A tyrosine at the start of a helix was the landmark of this site, a largely helical surface where hydrophobic side chains lay among a few charged ones. The target was a paired amphipathic helix protein from Medicago truncatula, possibly just one domain of it, and the binder was a nanobody of 125 residues.

Target sequence: MKPQKMKRIYANRPVVDYEYVARYVMKVKTRFQHAGHVYSSFLDILQMYRQKEKNLDEVIREVAILFQGHDDLIHEFANFLPLRG

Starting nanobody: QVQLVESGGGSVQAGGSLRLSCAASGSTSSIKIMGWFRQAPGKEREGVAALDVGDGRTYYANSVKGRFTVSLDNAKNTVYLQMNSLKPEDTALYYCAAGENSDILFAALGLLDYWGQGTQVTVSA

The two are predicted to dock like this:
């Protein structure tokens, strides 16, 4: 039971690696290829978080607003955050 | 501030192995992620491997999975890249980088705070 239960739990979490991130970034770029300011705003939000000009709550809110209507992008973004533990 | 110094580069024949080192010094307690990047002539810099300092989780580009291993010696603040089964297409300038308020997303985007000067790896056919 425990080995099977651990396999099932593990299989329900996406594996975040370089390929997962690369596919996510390309998906964002492609989704907004005709609204290029969206991708650049996404990068700006990340830069401000890195520079401690925005906290994690601000980043989550702003990304959700920026990607409004694109729930798959918002959900996948949450997989990178430390709050997804 | 943090300084990163790479070493261990060199020339080997295809199939050979090399071990790169990246020694971190300075205010290293705030580092959250460390990673290895490479840039071949005429190509864009690309992420190779990364390690989350907090939980030890490792990440690899598909092109190096199974051949490269990243590891951390906490006592020495040194990250290693063990490169086995080297191929000519692994020839590149290899950089170490580190981030303070960063994770795998930032590492994959190259949005890291500190960068080394690089160490050359050359793999001949």
């Amino acid at each position: 039971m425990k080995p099977q239960k651990m396999k099932r739990i593990y299989a329900n979490r996406p594996v975040v690696d370089y390929e997962y991130v690369a596919r996510y970034v390309m998906k964002v770029k492609t989704r907004f290829q005709h609204a290029g300011h969206v991708y650049s705003s996404f990068l700006d939000i990340l830069q401000m978080y890195r520079q401690k000009e925005k906290n994690l709550d601000e980043v989550i809110r702003e990304v959700a607003i920026l990607f409004q209507g694109h729930d798959d992008l918002i959900h996948e973004f949450a997989n990178f955050l430390p709050l997804r533990g | 501030q943090v300084q990163l110094v790479e070493s261990g580069g060199g020339s080997v024949q295809a199939g050979g192995s090399l071990r790169l080192s990246c020694a971190a010094s300075g205010s290293t307690s705030s580092i959250k992620i460390m990673g290895w990047f490479r840039q071949a002539p005429g190509k864009e810099r690309e992420g190779v491997a990364a390690l989350d300092v907090g939980d030890g989780r490792t990440y690899y580009a598909n092109s190096v999975k199974g051949r490269f291993t990243v590891s951390l010696d906490n006592a020495k603040n040194t990250v290693y890249l063990q490169m086995n089964s080297l191929k000519p297409e692994d020839t590149a300038l290899y950089y170490c980088a580190a981030g303070e308020n960063s994770d795998i997303l930032f590492a994959a985007l190259g949005l890291l705070d500190y960068w080394g000067q690089g160490t050359q790896v050359t793999v001949s056919a």

All structures here were computed, and every effect on binding was a judgment drawn from a predicted interface, not a measurement. Residues are numbered sequentially along each chain, without an antibody numbering scheme. Each round mutated the parent, meaning the best nanobody so far, and was compared with it.

That tyrosine was the target's Tyr18, and the starting nanobody met it with Tyr59 from CDR2 and with Ile104 and Ala108 from CDR3. The rest of the hydrophobic contact came from CDR3: Leu105 lay against the target's Phe77 and Phe80, Phe106 against Leu46, Tyr49 and Arg50, Leu109 against Val25 and Leu43, and Leu111 against Leu46. Among the polar contacts, the binder's framework Asn62 hydrogen bonded to the target's Glu19, and its Asp113 formed a salt bridge with Arg50.

The first round made Asn101Asp in CDR3, and computed binding went down. The asparagine had hydrogen bonded to the backbone of the target's Tyr49, whereas the aspartate found no lasting partner. An amide can donate a hydrogen bond to a backbone carbonyl and a carboxylate cannot, which may explain the loss. A new contact between the binder's Leu111 and the target's Arg50 did not compensate, and the parent stayed.

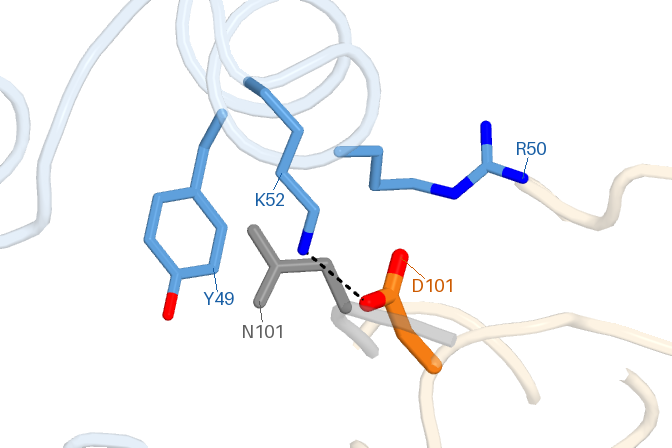
Asn101Asp beside the target's Tyr49, Arg50 and Lys52, with the old side chain in gray, the new one in orange and target residues in blue. Each close-up shows one of several predicted models, with close polar atoms joined by dashes; only those that persist from model to model count as bonds in the text.

With Leu109Met, also in CDR3, predicted binding was weaker. The leucine had rested on the target's Val25 and Leu43, but the variant could not be placed reliably, so its contacts were unknown. Methionine is hydrophobic too, though longer and more flexible, and it may have suited this spot less well than a compact, branched side chain. The mutation was dropped.

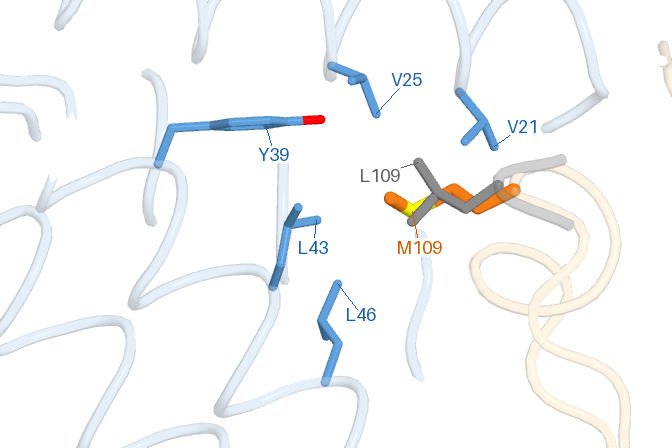
Leu109Met with the target's Val21, Val25, Tyr39, Leu43 and Leu46.

The CDR3 pair Ala107Val/Leu111Pro was expected to be a much weaker binder. In the parent, Ala107 had only grazed the target's Tyr18, while Leu111 had packed against Leu46. The variant had no dependable binding pose. Proline restricts the backbone and removes its amide hydrogen, so it could have distorted the loop, but the valine's share could not be separated out. Neither change was kept.

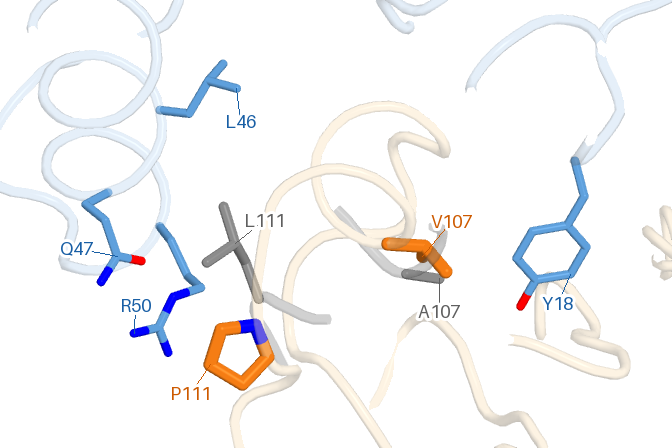
Leu111Pro and Ala107Val, laid onto the parent's pose, with the target's Tyr18, Leu46, Gln47 and Arg50.

Next came Leu105Trp/Leu109Met, which was expected to hurt binding. Leu105 had sat against the target's Phe77 and Phe80, but the tryptophan lay instead on Val16, Asp17, Val21, Leu83 and Arg84. Met109 kept the target's Val25 and exchanged Leu43 for Val21, Leu46 and Phe80. The whole pose shifted, giving the binder's Glu44 a salt bridge to the target's Lys29 and costing Asn101 its hydrogen bond. The longer side chains seemed to have been accommodated by moving the nanobody to a poorer fit, and the parent was retained.

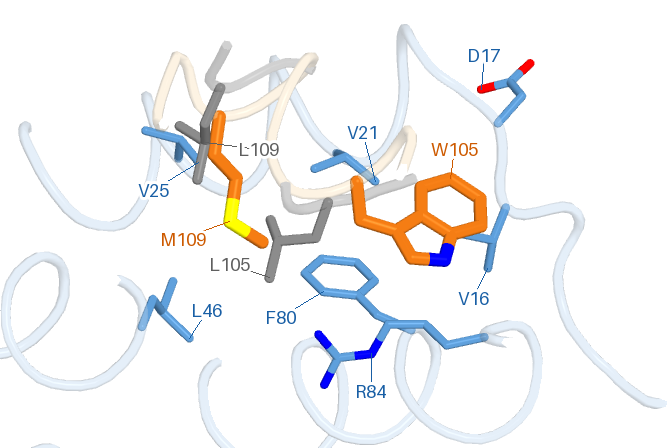
Leu105Trp and Leu109Met with the target's Val16, Asp17, Val21, Val25, Leu46, Phe80 and Arg84.

Asp103Asn, in CDR3, made predicted binding much stronger. The aspartate had hardly reached the target's Phe80, whereas the asparagine hydrogen bonded to that residue's backbone. The two side chains are nearly the same size, so the gain probably came from chemistry: a hydrogen bond donor replaced a negative charge at the edge of a hydrophobic patch. This variant became the parent.

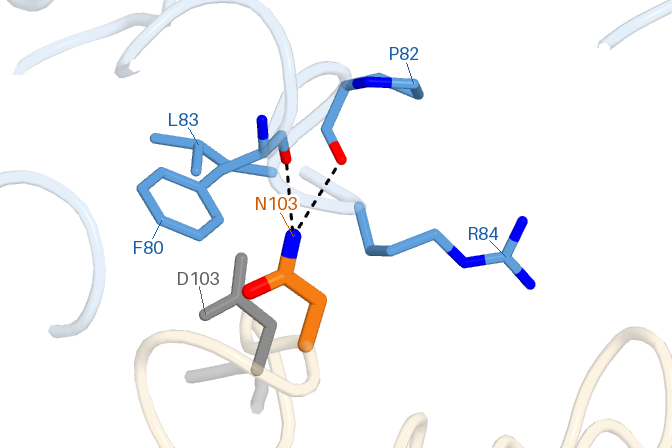
Asp103Asn with the target's Phe80, Pro82, Leu83 and Arg84.

Computed binding went up with Glu100Arg/Ala108Tyr, both in CDR3. Ala108 had touched the target's Tyr18 and Val21, and the tyrosine extended that contact along the helix to Ala22 and Val25. The binder's Ile104 also gained packing on the target's Val16 and Val21, while Asn101 lost packing on Tyr49 and Arg50. Glu100 had made no consistent contact, and Arg100 sat near the target's Arg50, a pairing of like charges that would not normally be favorable. The added packing was the more plausible source of the gain, although this round could not separate the mutations. Both were carried forward.

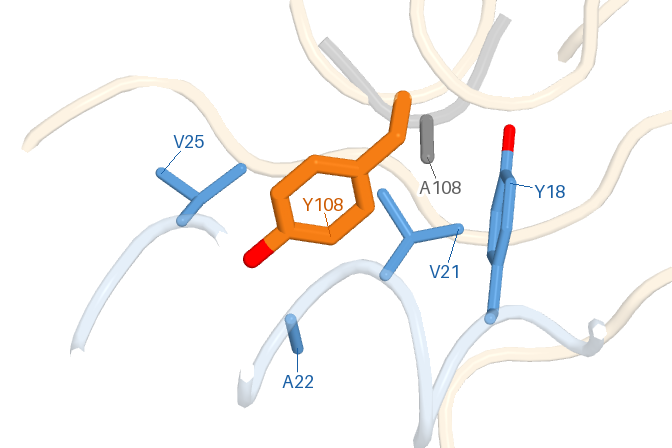
Ala108Tyr with the target's Tyr18, Val21, Ala22 and Val25.

Leu111Ala followed, and computed binding fell sharply. The leucine had covered the target's Leu46, while the alanine merely brushed Arg50. Other contacts rearranged as well: the binder's Leu109 lost the target's Leu43, Tyr59 moved from Tyr18 to Val16, and Leu105 picked up Phe42. This suggested that Leu111 both buried hydrophobic surface and helped to seat its neighbors. The leucine stayed.

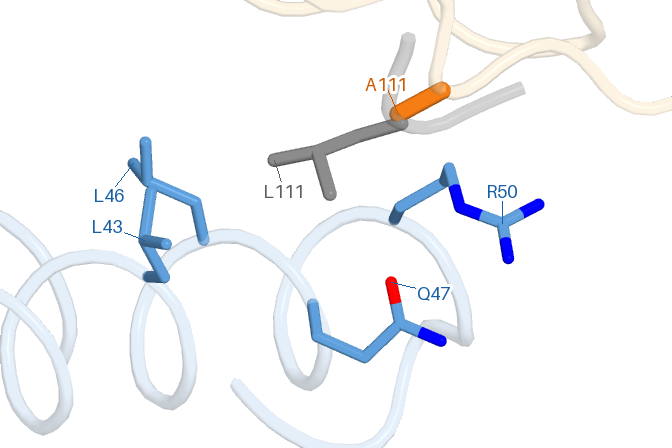
Leu111Ala with the target's Leu43, Leu46, Gln47 and Arg50.

For the CDR3 pair Ile104Lys/Leu111Asn, predicted binding was far weaker. Ile104 had packed against the target's Val16, Asp17, Tyr18 and Val21, of which the lysine kept only Val16. Asn111 gave up packing on the target's Leu46 in exchange for hydrogen bonds to its backbone and to Arg50, which it also lay against. The like-charge approach of the binder's Arg100 to Arg50 disappeared too. These apparent polar gains seemingly could not repay the lost hydrophobic contact at the two positions, and the pair was discarded.

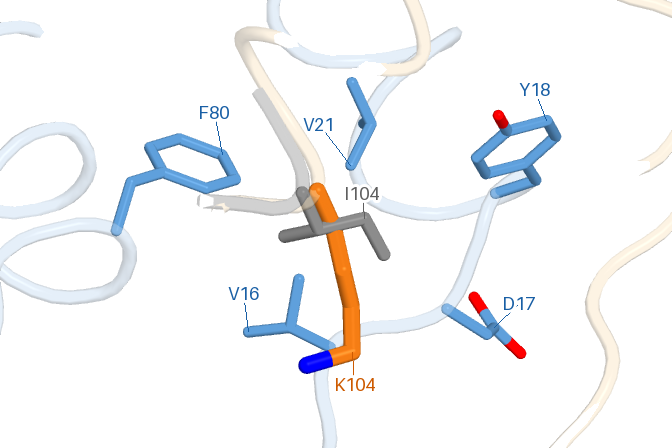
Ile104Lys with the target's Val16, Asp17, Tyr18, Val21 and Phe80.

The variant carrying Phe106Leu in CDR3 was expected to be a stronger binder. Leucine packed on the same target residues as phenylalanine had, Leu46, Tyr49 and Arg50, so the contacts did not explain the difference. A smaller aliphatic side chain may simply have settled among them more easily than a rigid ring. Leu106 joined the parent.

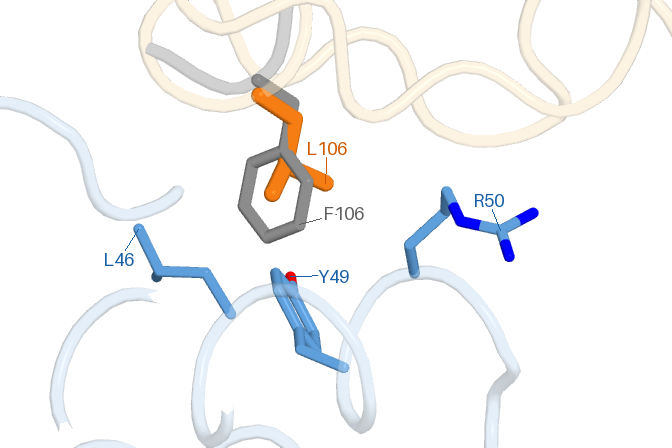
Phe106Leu with the target's Leu46, Tyr49 and Arg50.

Tyr108Ile lowered computed binding. The isoleucine held on to the target's Tyr18 and Val21 and added Asp17, but no longer reached Ala22 or Val25. The binder's Ala49 and Ala61 gained contacts with the target's Tyr18, while its Arg57 lost a hydrogen bond to the Val16 backbone and Ile104 came away from Val16 and Asp17. Hydrophobic character without the tyrosine's reach appeared insufficient, and the parent was unchanged.

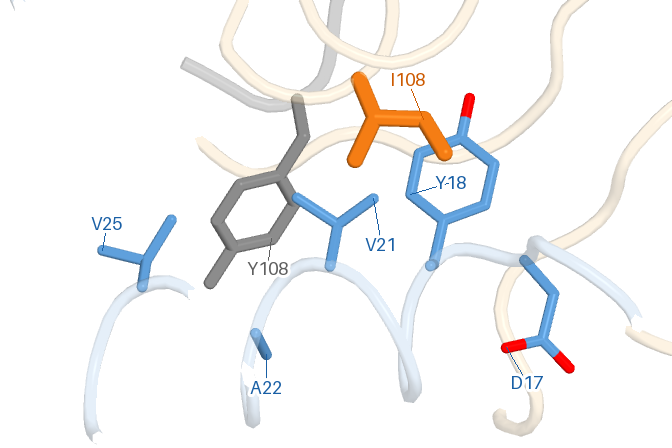
Tyr108Ile with the target's Asp17, Tyr18, Val21, Ala22 and Val25.

Tyr108Val was expected to hurt as well. Valine touched only the target's Tyr18 and Val21, the same residues the original alanine had met. The binder's framework Lys65 lost a salt bridge to the target's Asp17, and Ile104 again left Val16 and Asp17. Some new packing by the binder's Tyr59, Ala61 and Leu105 did not make up the difference, so the mutation was set aside.

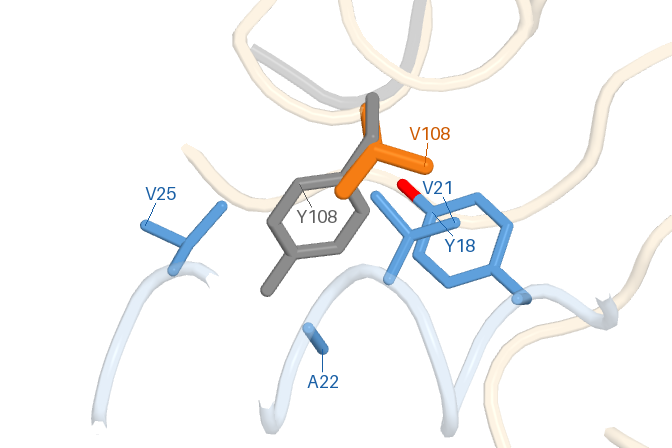
Tyr108Val with the target's Tyr18, Val21, Ala22 and Val25.

Asn101Asp was then tried on the current parent, and predicted binding was essentially unchanged. Here the asparagine only packed against the target's Tyr49, and the aspartate kept that contact while adding a hydrogen bond to the same residue. Unlike in the first round, there was no backbone hydrogen bond to lose, which may be why the same mutation now cost nothing. With no clear gain, Asn101 remained.

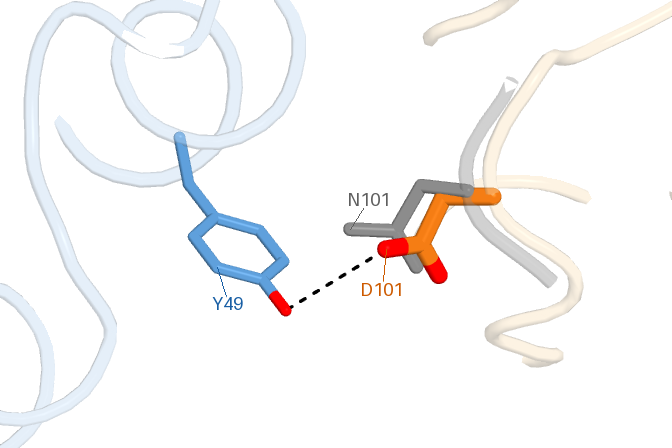
Asn101Asp with the target's Tyr49.

With Tyr108Leu, the nanobody was expected to be a much weaker binder. Leucine reached the target's Tyr18, Val21 and Ala22 but missed Val25. The binder's Ile104 once more lost Val16 and Asp17, while Leu105 gained Val21. All three aliphatic replacements had fallen short of the target's Val25, which pointed to the length and flat face of the tyrosine as useful, though the contacts did not show why leucine fared worst. Tyr108 was kept.

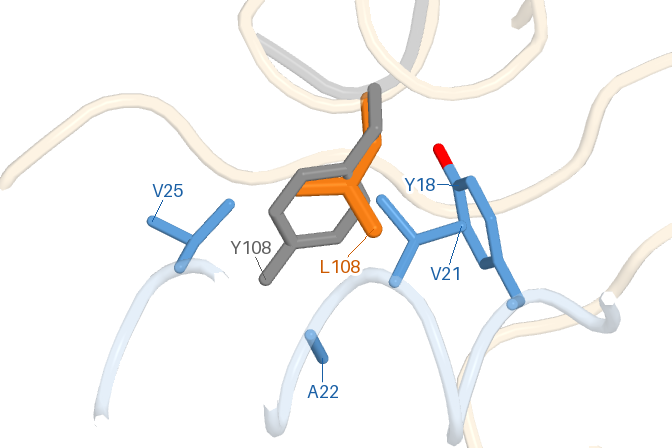
Tyr108Leu with the target's Tyr18, Val21, Ala22 and Val25.

Ile104Val/Tyr108Glu sent computed binding steeply down. In the parent, these side chains had together covered the target from Val16 to Val25, sharing Tyr18 and Val21. No trustworthy pose emerged for the variant. Glutamate would have brought a negative charge onto a hydrophobic helix face, close to the target's Asp17 and Glu19, and valine would have trimmed the neighboring packing. Either could have contributed, and neither was adopted.

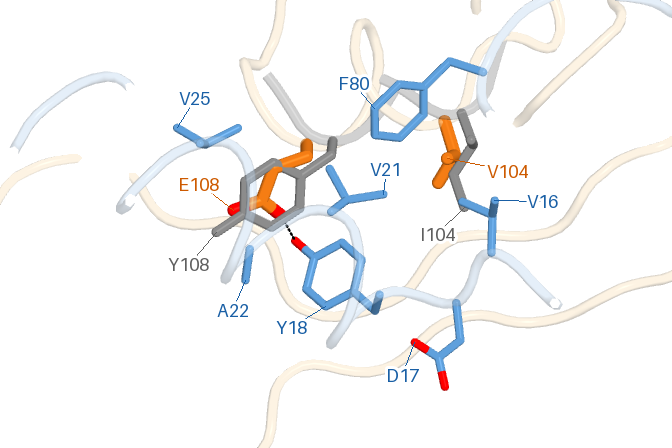
Tyr108Glu and Ile104Val with the target's Val16, Asp17, Tyr18, Val21, Ala22, Val25 and Phe80.

Tyr59His/Leu111Gly changed both CDR2 and CDR3, and predicted binding was weaker. Histidine packed on the target's Tyr18 as the tyrosine had, although the binder's nearby Arg57 lost its hydrogen bond to the Val16 backbone. Gly111 gave up the target's Leu46 and scarcely met Arg50. That fitted the earlier results at position 111, but the histidine's role was unresolved, as was the reason this pair cost less than Leu111Ala had. The parent stood.

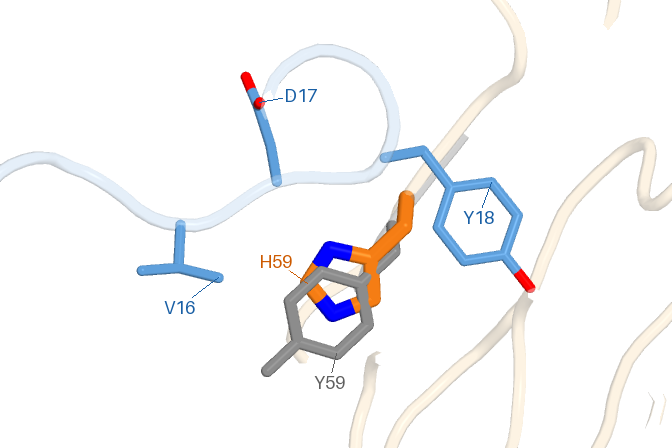
Tyr59His with the target's Val16, Asp17 and Tyr18.

The CDR3 mutations Ala107Tyr/Leu112Thr left computed binding about where it was. Before and after, position 107 only skimmed the target's Tyr18 and position 112 only skimmed Arg50, so both probably lay at the margin of the interface. The binder's Tyr59 gained the target's Asp17, while Asp113 lost packing on Arg50 and Ile104 lost Val16 and Asp17. Those Ile104 contacts therefore seemed dispensable, and unlikely to explain the results at position 108 by themselves. The pair was not taken up.

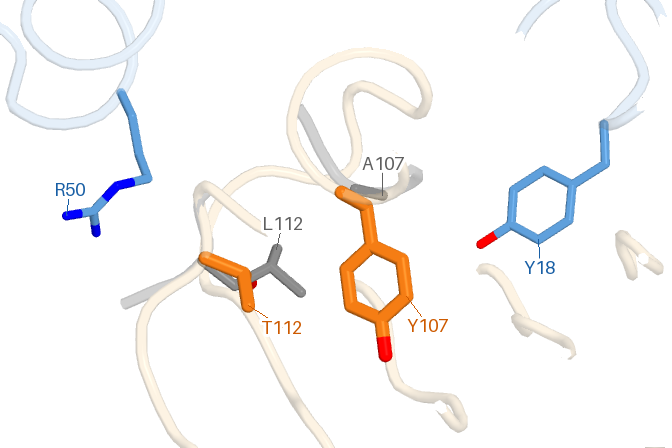
Ala107Tyr and Leu112Thr with the target's Tyr18 and Arg50.

The best design overall was the parent established in the ninth round, carrying Glu100Arg/Asp103Asn/Phe106Leu/Ala108Tyr. Its interface was modelled with confidence, and its predicted binding was much stronger than that of the starting nanobody.

Final nanobody: QVQLVESGGGSVQAGGSLRLSCAASGSTSSIKIMGWFRQAPGKEREGVAALDVGDGRTYYANSVKGRFTVSLDNAKNTVYLQMNSLKPEDTALYYCAAGRNSNILLAYLGLLDYWGQGTQVTVSA

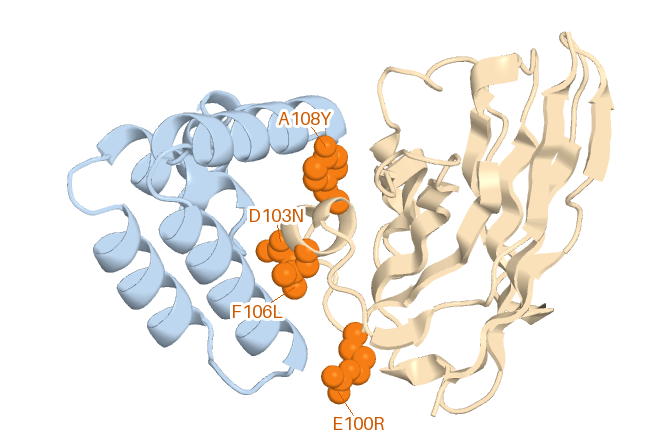
The whole final complex, with the target in pale blue, the binder in pale orange and the side chains that differ from the start as orange spheres.

For this target, the predictions favored a hydrophobic CDR3 spread across the helices. They preferred tyrosine at binder position 108, long enough to span the target's Tyr18, Val21, Ala22 and Val25, and leucine at 111 to cover Leu46. Leucine was also favored over phenylalanine at 106, against the target's Leu46, Tyr49 and Arg50, and over methionine at 109, against Val25 and Leu43. Ile104 on the target's Tyr18 and Val21, and Leu105 on Leu46, Phe77 and Phe80, completed the core, though both were only replaced alongside other mutations.

At the rim, the predictions favored a neutral hydrogen bond donor at binder position 103, facing the backbone of the target's Phe80. The final model also paired the binder's Arg57 with the Val16 backbone, Tyr59 with Tyr18, Asn62 with Glu19, Lys65 with Asp17 and Asp113 with Arg50, although none of these was tested alone, and the value of Arg100 remained uncertain. Binder positions 107 and 112 looked permissive, as did 101 once its backbone hydrogen bond was gone. The predictions argued against shortening 108 or 111, against bulkier residues that shifted the pose, and against trading hydrophobic packing in the core for charges or hydrogen bonds.